The target is a DUF5329 domain-containing protein from Pseudomonadota.

Target sequence: MWRIICISCCLFAATESQAALNPQSQEEVGKLLVFVESSGCSFIRNGSAYDGKEARMHLQQKLDYLENKGLVDSSEDFIKRAATGSSISGKPYSVDCNGQQQPSADWLNGELQRIRQP

Starting minibinder: GLSPFFQRARFLRYVLREYRRSGEEFKSFLRRIAREFGLSPEVARYLLSYSRERLERELRILS

Predicted starting complex, target first:
Amino acid sequence: MWRIICISCCLFAATESQAALNPQSQEEVGKLLVFVESSGCSFIRNGSAYDGKEARMHLQQKLDYLENKGLVDSSEDFIKRAATGSSISGKPYSVDCNGQQQPSADWLNGELQRIRQP
Amino acid sequence: GLSPFFQRARFLRYVLREYRRSGEEFKSFLRRIAREFGLSPEVARYLLSYSRERLERELRILS
Repeated sequence: MWRIICISCCLFAATESQAALNPQSQEEVGKLLVFVESSGCSFIRNGSAYDGKEARMHLQQKLDYLENKGLVDSSEDFIKRAATGSSISGKPYSVDCNGQQQPSADWLNGELQRIRQP
Repeated sequence: GLSPFFQRARFLRYVLREYRRSGEEFKSFLRRIAREFGLSPEVARYLLSYSRERLERELRILS
């Protein structure tokens, strides 16, 4: 069935991956994590709300996991694979800033674009 | 189910969920899964490398 057939594919892709963040992407991801922590927003994951420190801690743990598996090679990839949603359920993460809620991926991509502007 | 990474995470969640419903000893359950689904030797070795505690911890991080 699709669940079991995909296990070979997942393990193959994971063992074949050689992705790593270059120094510029490491700096950008660090700035994104600081932005999460210092924003004063609320972060919604799996039906629960977290503050910036808690959200940064979880994203750091997820980044560390992905880096150890060689599964992240850019700041965009970090947003896509760590910060967009649950790697298990696919449910999106969201951020609530002053009562305005949006997908965490959109919020972080906006900050990434800001960081990259001269 | 988009990337191999997401498919692996979803499979491991399925494995833990079905283990909890089965009442079997953890490694015995994993060996049964490897046999029933015909996992390759490499995939079976990877699956059987898990303790229950390690599997639970990783799924918590990825949630």

Every structure and outcome here is a computed view of the interface, and none is a lab measurement.

The F5L/L62F variant gives a loss of predicted affinity against the starting design, which serves as the first template. It trades an aromatic ring for leucine in the binder's helix 1 and makes the opposite swap in helix 4. Neither design can be placed reliably on the target, so contacts can't explain the loss or divide it between the mutations. Both are dropped.

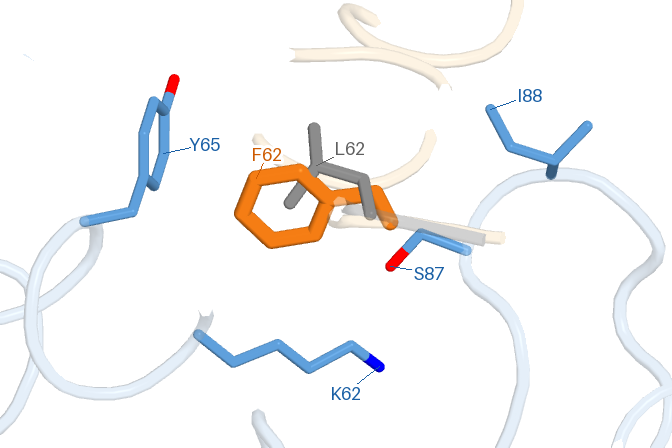
L62F beside target Lys62, Tyr65, Ser87 and Ile88, with the old side chain gray, the new one orange and target residues blue. Dashes in these pictures mark polar contacts in a single prediction; a bond that most other predictions lack is treated as absent in the text.

For the F5Y variant, we'd expect binding on par with the template's. The mutation adds a hydroxyl to the ring of binder Phe5 in helix 1. The binding mode is uncertain with or without it, so the tie says little about what this position prefers. Phe5 stays.

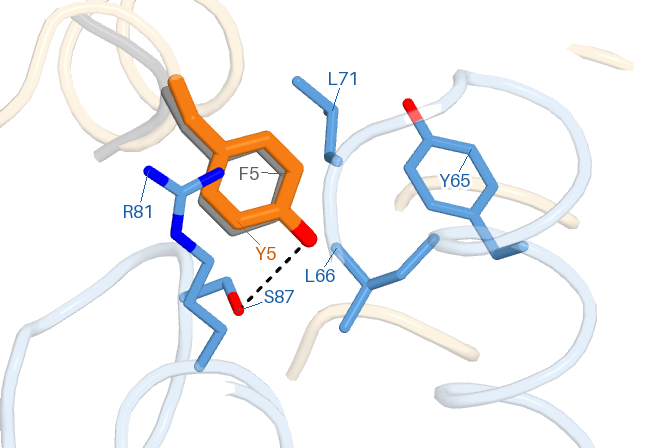
F5Y with target Tyr65, Leu66, Leu71, Arg81 and Ser87.

Where R8W is made, the binder's predicted affinity climbs. A charged, flexible side chain in helix 1 becomes a large aromatic one, and the complex now has a well-defined arrangement. Binder Trp8 makes no consistent contact with the target at this stage, so the benefit may be indirect, perhaps through how helix 1 sits. R8W goes into the template.

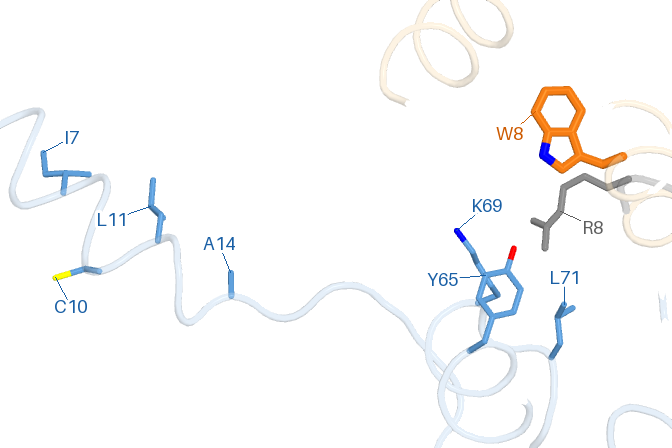
R8W with target residues including Ile7, Cys10, Leu11 and Ala14.

The modelled grip of the I61Q/L62V variant loosens sharply. In the template's helix 4, Ile61 lies against target Gln61 and Lys62 and makes a backbone hydrogen bond to target His58. Binder Leu62 nestles among target Tyr65, Ser87 and Ile88, with a main-chain hydrogen bond to that serine. With one position made polar and the other shortened, the binder no longer docks convincingly. Lost hydrophobic packing is a likely cause, though either mutation could be responsible, and neither is kept.

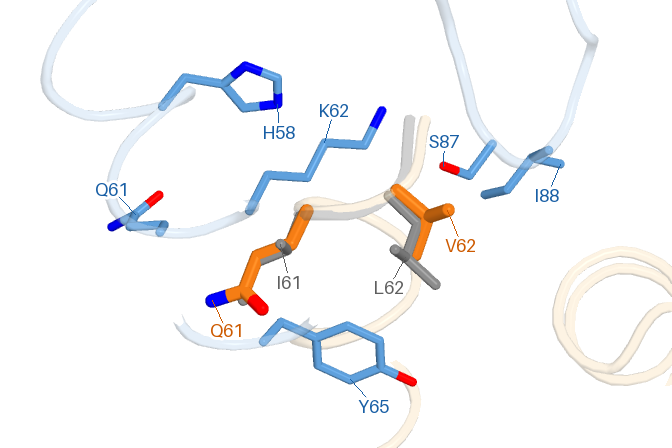
I61Q/L62V laid onto the template's pose, with target His58, Gln61, Lys62, Tyr65, Ser87 and Ile88.

The I61P variant is predicted to bind the target far worse. Binder Ile61's contacts with target His58, Gln61 and Lys62 give way to a complex with no dependable arrangement. Proline lacks an amide hydrogen and restricts the backbone, so it plausibly distorts the end of helix 4, just where the main chain bonds to the target. The template keeps Ile61.

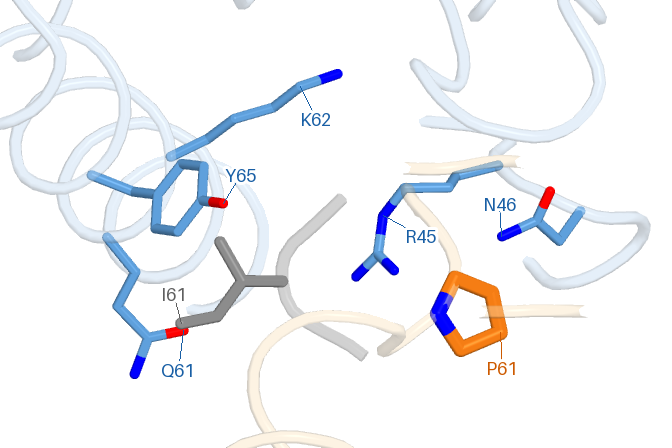
I61P laid onto the template's pose, near target Arg45, Asn46, Gln61, Lys62 and Tyr65.

Here Y46D keeps computed binding steady. Binder Tyr46, in helix 3, hydrogen-bonds to target Lys69, while the shorter aspartate finds no lasting partner despite its complementary charge. That bond seems to be worth little, as is common for polar contacts that compete with water. The template is unchanged.

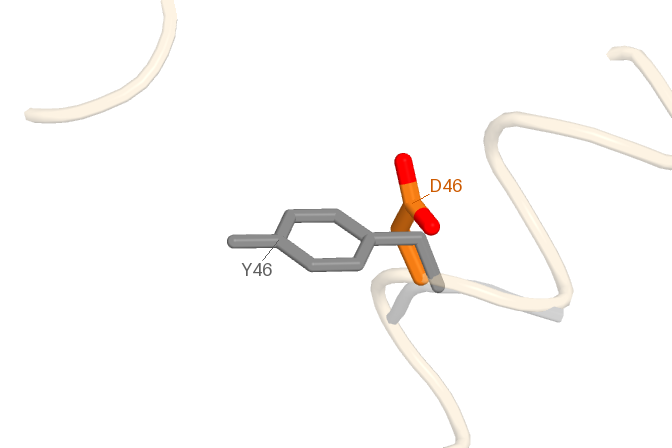
Y46D, with the old binder laid onto the new pose and no target residue near enough to draw.

The I61L variant gives a loss of predicted affinity. Leucine keeps the backbone hydrogen bond to target His58 and the packing against Gln61 and Lys62, and even reaches target Tyr65. The contacts therefore don't account for the drop. Isoleucine's branching may simply fit this spot better than its isomer's does, and it stays in the template.

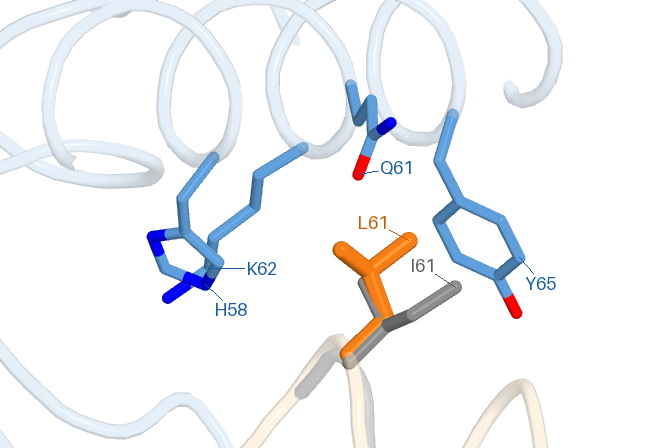
I61L with target His58, Gln61, Lys62 and Tyr65, the old binder laid onto the new pose.

For the F5N variant, we'd expect weaker binding than the template's. Binder Phe5 now sits in a largely hydrophobic patch formed by target Tyr65, Leu66, Leu71 and Ser87, whereas asparagine only grazes Leu71. The binder shifts, bringing its Ala9 against target Ile88 and breaking the hydrogen bond from its Glu58 to target Tyr65. A small polar amide is probably a poor cover for that patch, and the mutation is dropped.

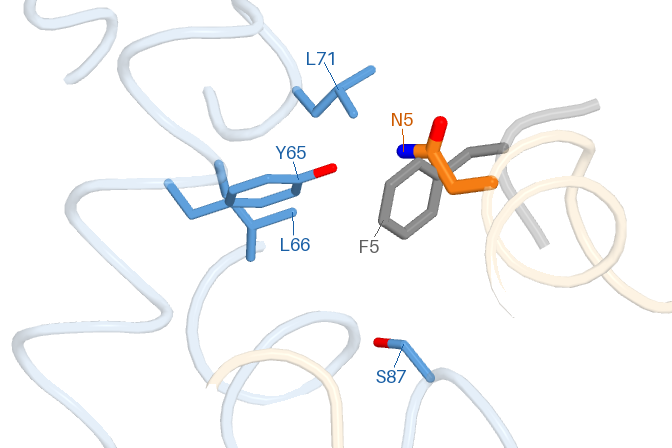
F5N with target Tyr65, Leu66, Leu71 and Ser87.

Where R13G is made, predicted affinity climbs. Binder Arg13, in helix 1, rests against target Ile88, which glycine hardly reaches. The binder repositions, and its Arg10 takes up packing against Ile88. Binder Phe5 loses contact with target Ser87, but binder Arg54 also moves away from the like-charged target Lys69. The gain may come from this resettling and the eased repulsion, since glycine itself offers almost no surface. R13G is carried forward.

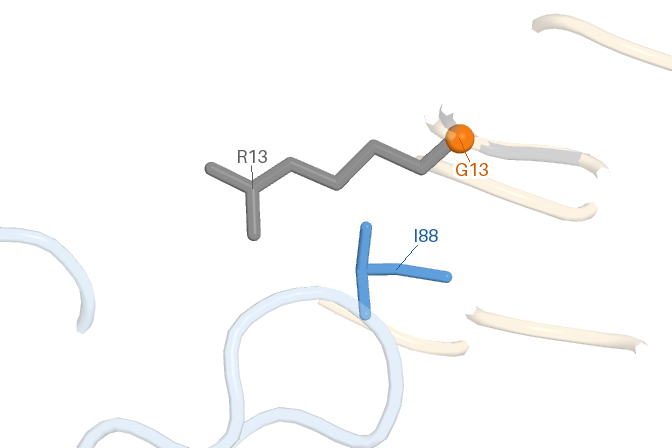
R13G beside target Ile88, with the old binder laid onto the new pose.

The modelled grip of the Y46W variant neither tightens nor loosens. In this template binder Tyr46 only brushes target Lys69, and tryptophan makes no persistent contact. The binder shifts and its Arg10 loses a hydrogen bond to the backbone of target Ile88, at no evident cost. With both aspartate and tryptophan tolerated, position 46 looks peripheral. Tyr46 remains.

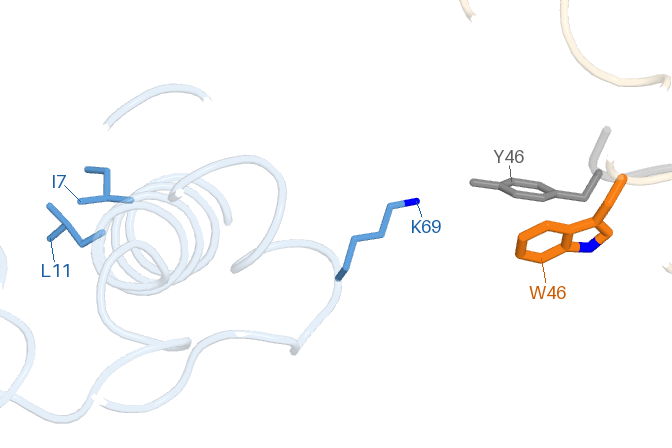
Y46W with target Ile7, Leu11 and Lys69.

The F5Y variant, made on the current template, is predicted to bind worse. Tyrosine keeps contact with target Leu66 and Leu71 and adds packing and a hydrogen bond to target Ser87, but gives up target Tyr65. The new bond probably doesn't repay the lost aromatic contact and the cost of taking a hydroxyl out of water. The earlier tie may reflect a template with no settled interface to disturb. Phe5 is retained.

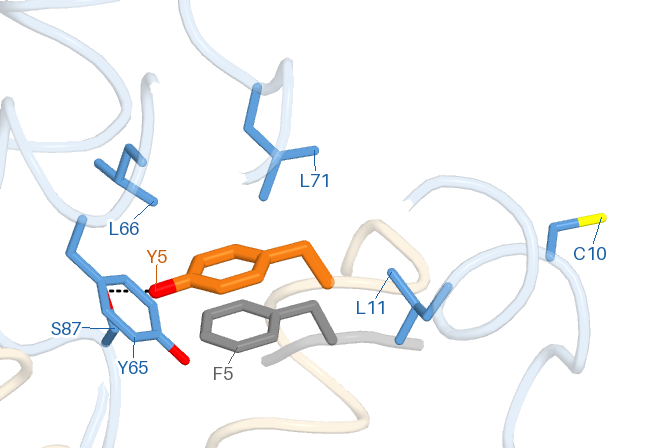
F5Y among target Cys10, Leu11, Tyr65, Leu66, Leu71 and Ser87.

Here L59V raises computed binding. Both side chains lean on target Ile88 from helix 4, so the differences lie elsewhere: binder Phe5 regains target Ser87, while binder Arg54 comes close to target Lys69 again. The smaller valine may let the surfaces seat more snugly, enough to outweigh the like charges, though the contacts don't establish that. L59V joins the template.

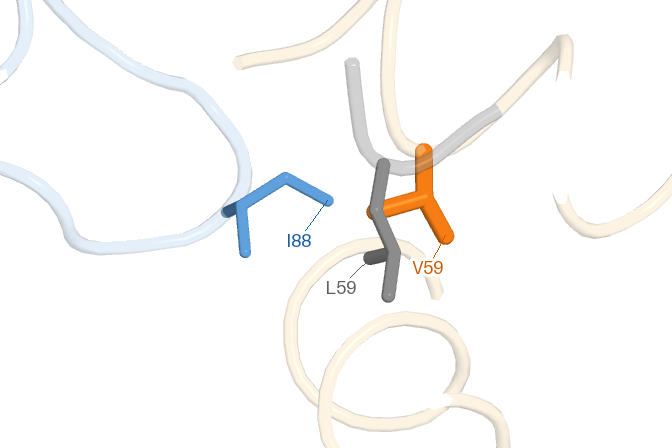
L59V beside target Ile88.

The F11L/L62A variant gives a large loss of predicted affinity. In the template, Phe11 in helix 1 meets target Ile5, and Leu62 fits among target Lys62, Tyr65, Ser87 and Ile88. Shrinking both leaves no trustworthy docking. Alanine removes most of a well-surrounded side chain, which makes it a suspect, but this pair doesn't isolate its effect. Both mutations are discarded.

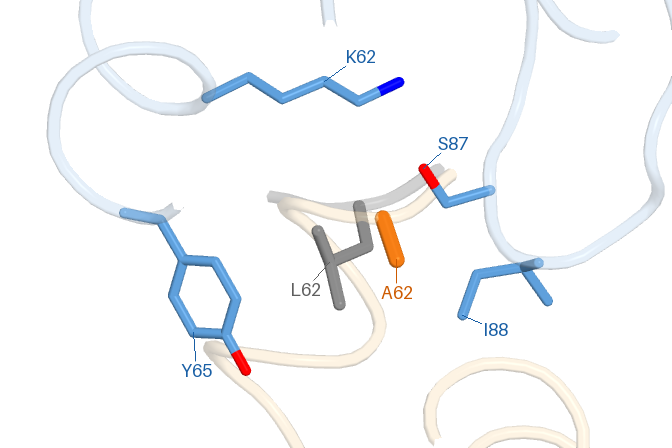
L62A laid onto the template's pose, with target Lys62, Tyr65, Ser87 and Ile88.

For the L62Q variant, we'd expect binding to be much weaker than the template's. Glutamine is close to leucine in size and could in principle make the same main-chain hydrogen bond with target Ser87, yet the binder's placement becomes uncertain. This suggests that the site between target Tyr65 and Ile88 needs a nonpolar occupant. Leu62 stays.

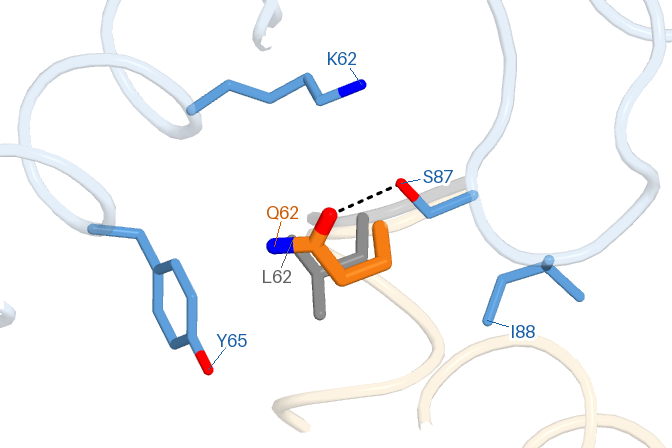
L62Q with target Lys62, Tyr65, Ser87 and Ile88.

Where L62F is made alone, predicted affinity falls steeply. Phenylalanine is hydrophobic, but leucine's fit against target Lys62, Tyr65, Ser87 and Ile88 again gives way to an unresolved complex. The site apparently selects for shape as well, and a rigid, flat ring may be too bulky for it. The template is unchanged.

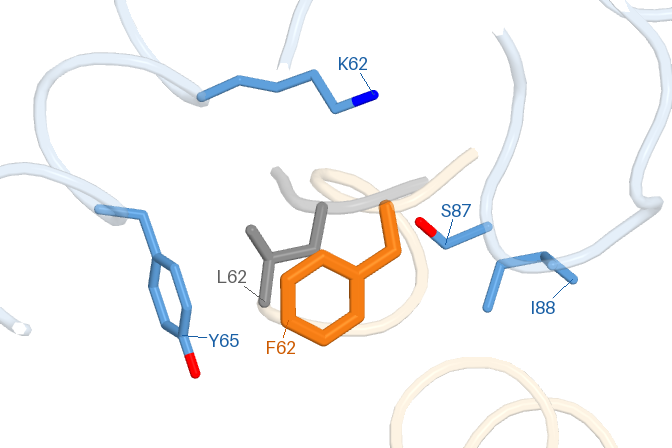
L62F with target Lys62, Tyr65, Ser87 and Ile88.

The modelled grip of the F6A/R60L variant tightens. Binder Phe6 in helix 1 lies against target Ser87, which alanine only skims. In helix 4, Arg60 has glancing contacts with target His58 and Gln61, and leucine keeps only the one with His58. Meanwhile binder Arg10 gains a hydrogen bond to the backbone of target Ser87. Removing the ring might make room for that bond, but the effects of the two mutations can't be separated. Both are carried forward.

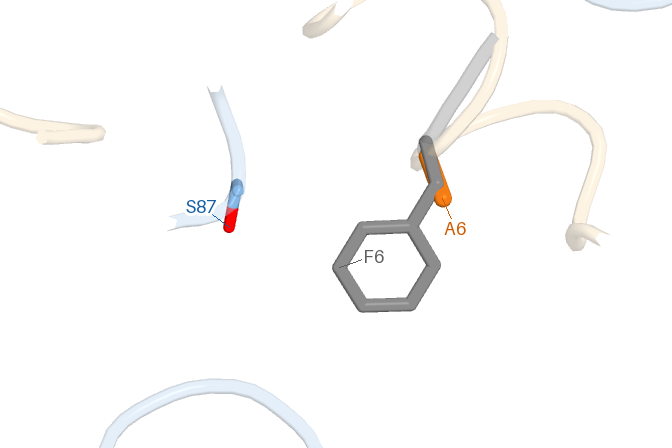
F6A beside target Ser87.

The P4K/F5Y variant is predicted to bind the target worse. Binder Pro4, at the start of helix 1, sits against target Phe12, and lysine keeps little of that contact. Tyr5 again trades target Tyr65 for a hydrogen bond to Ser87, and binder Arg10 loses its bond to that serine's backbone. The result agrees with the earlier loss from F5Y alone, leaving the cost of P4K unknown. Neither is adopted.

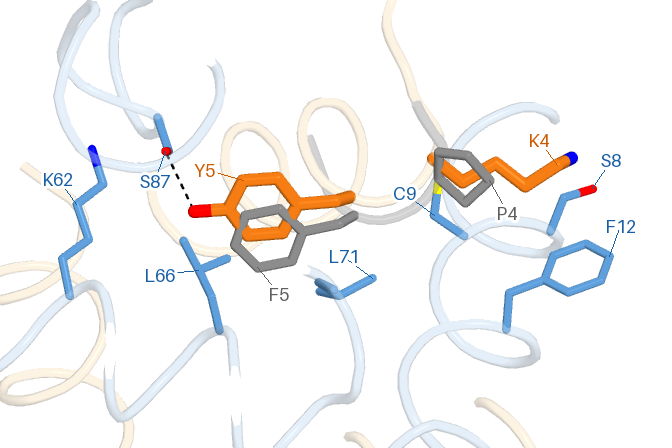
P4K/F5Y with target residues including Phe12, Leu66, Leu71 and Ser87.

Here A9V lowers computed binding. Alanine and valine both contact target Ser87 from helix 1, but with valine the neighbouring binder Arg10 loses its hydrogen bond to the Ser87 backbone and its packing against target Ser89. The extra bulk may hold the helix off this target loop, and valine is also less suited to a helix. Ala9 stays.

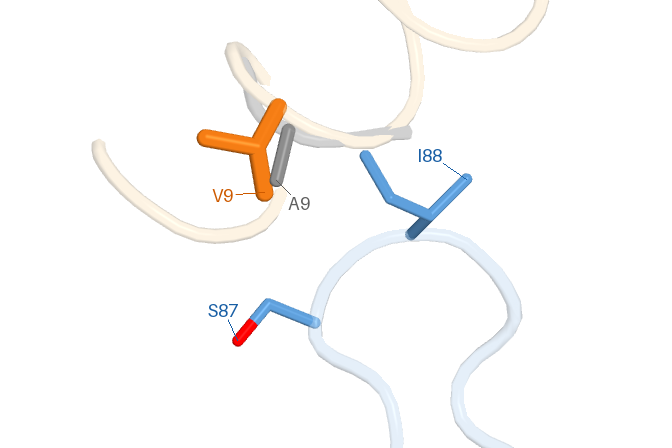
A9V with target Ser87 and Ile88, the old binder laid onto the new pose.

The R10K/S63A variant gives a large loss of predicted affinity. Binder Arg10 lies along target Trp2, Ile88 and Ser89 and bonds to the Ser87 backbone, while lysine makes only faint contact with Trp2, Ser87 and Ile88. At the binder's C-terminus, Ala63 keeps serine's backbone hydrogen bond to target Tyr93 and adds one to target Asn46. Binder Trp8 gains target Phe12, and binder Leu62 loses target Lys62. The contacts point toward the missing guanidinium group, although neither mutation is tested alone. Both are dropped.

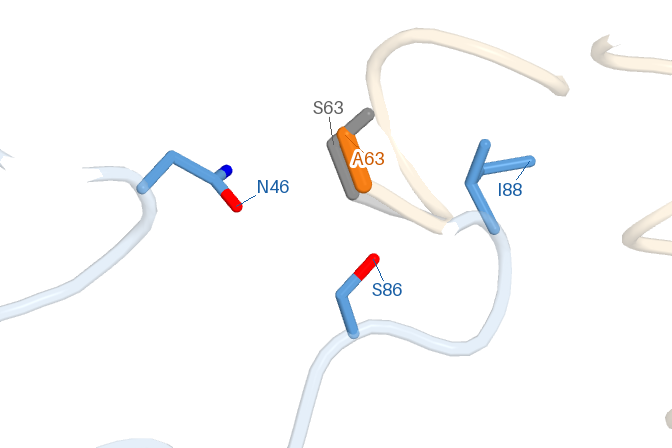
S63A with target Asn46, Ser86 and Ile88.

The best design overall carries F6A/R8W/R13G/L59V/R60L. It has a confidently modelled interface and is predicted to bind far better than the start.

Final sequence: GLSPFAQWARFLGYVLREYRRSGEEFKSFLRRIAREFGLSPEVARYLLSYSRERLEREVLILS

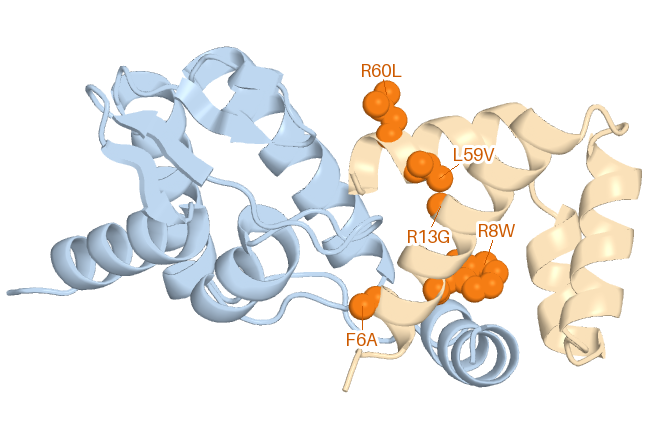
The whole final complex, with the target pale blue, the binder pale orange and side chains that differ from the start as orange spheres.

The predictions favor a binder that uses helices 1 and 4 to hold both the target helix around Tyr65 and the target loop from Ser87 to Ser89. In helix 4, they want leucine at 62, nonpolar and of the shape to fit between target Tyr65 and Ile88, and isoleucine at 61, with the backbone of both free to hydrogen-bond. Valine is preferred to leucine at 59.

In helix 1, they favor phenylalanine at 5 against target Tyr65, Leu66 and Leu71, a small alanine at 9 beside target Ser87, and probably arginine at 10 to reach that loop's backbone. Glycine does better than arginine at 13. So does tryptophan at 8, which in the final model rests against target Cys9, Cys10 and Ala13. Binder Ala6 and Leu60 are supported only as a pair, and position 46 tolerates very different side chains.

The things to avoid, on these predictions, are a polar or aromatic residue at binder position 62, proline or even leucine at 61, added bulk at 9, and polar groups at 5, even one that brings a new hydrogen bond.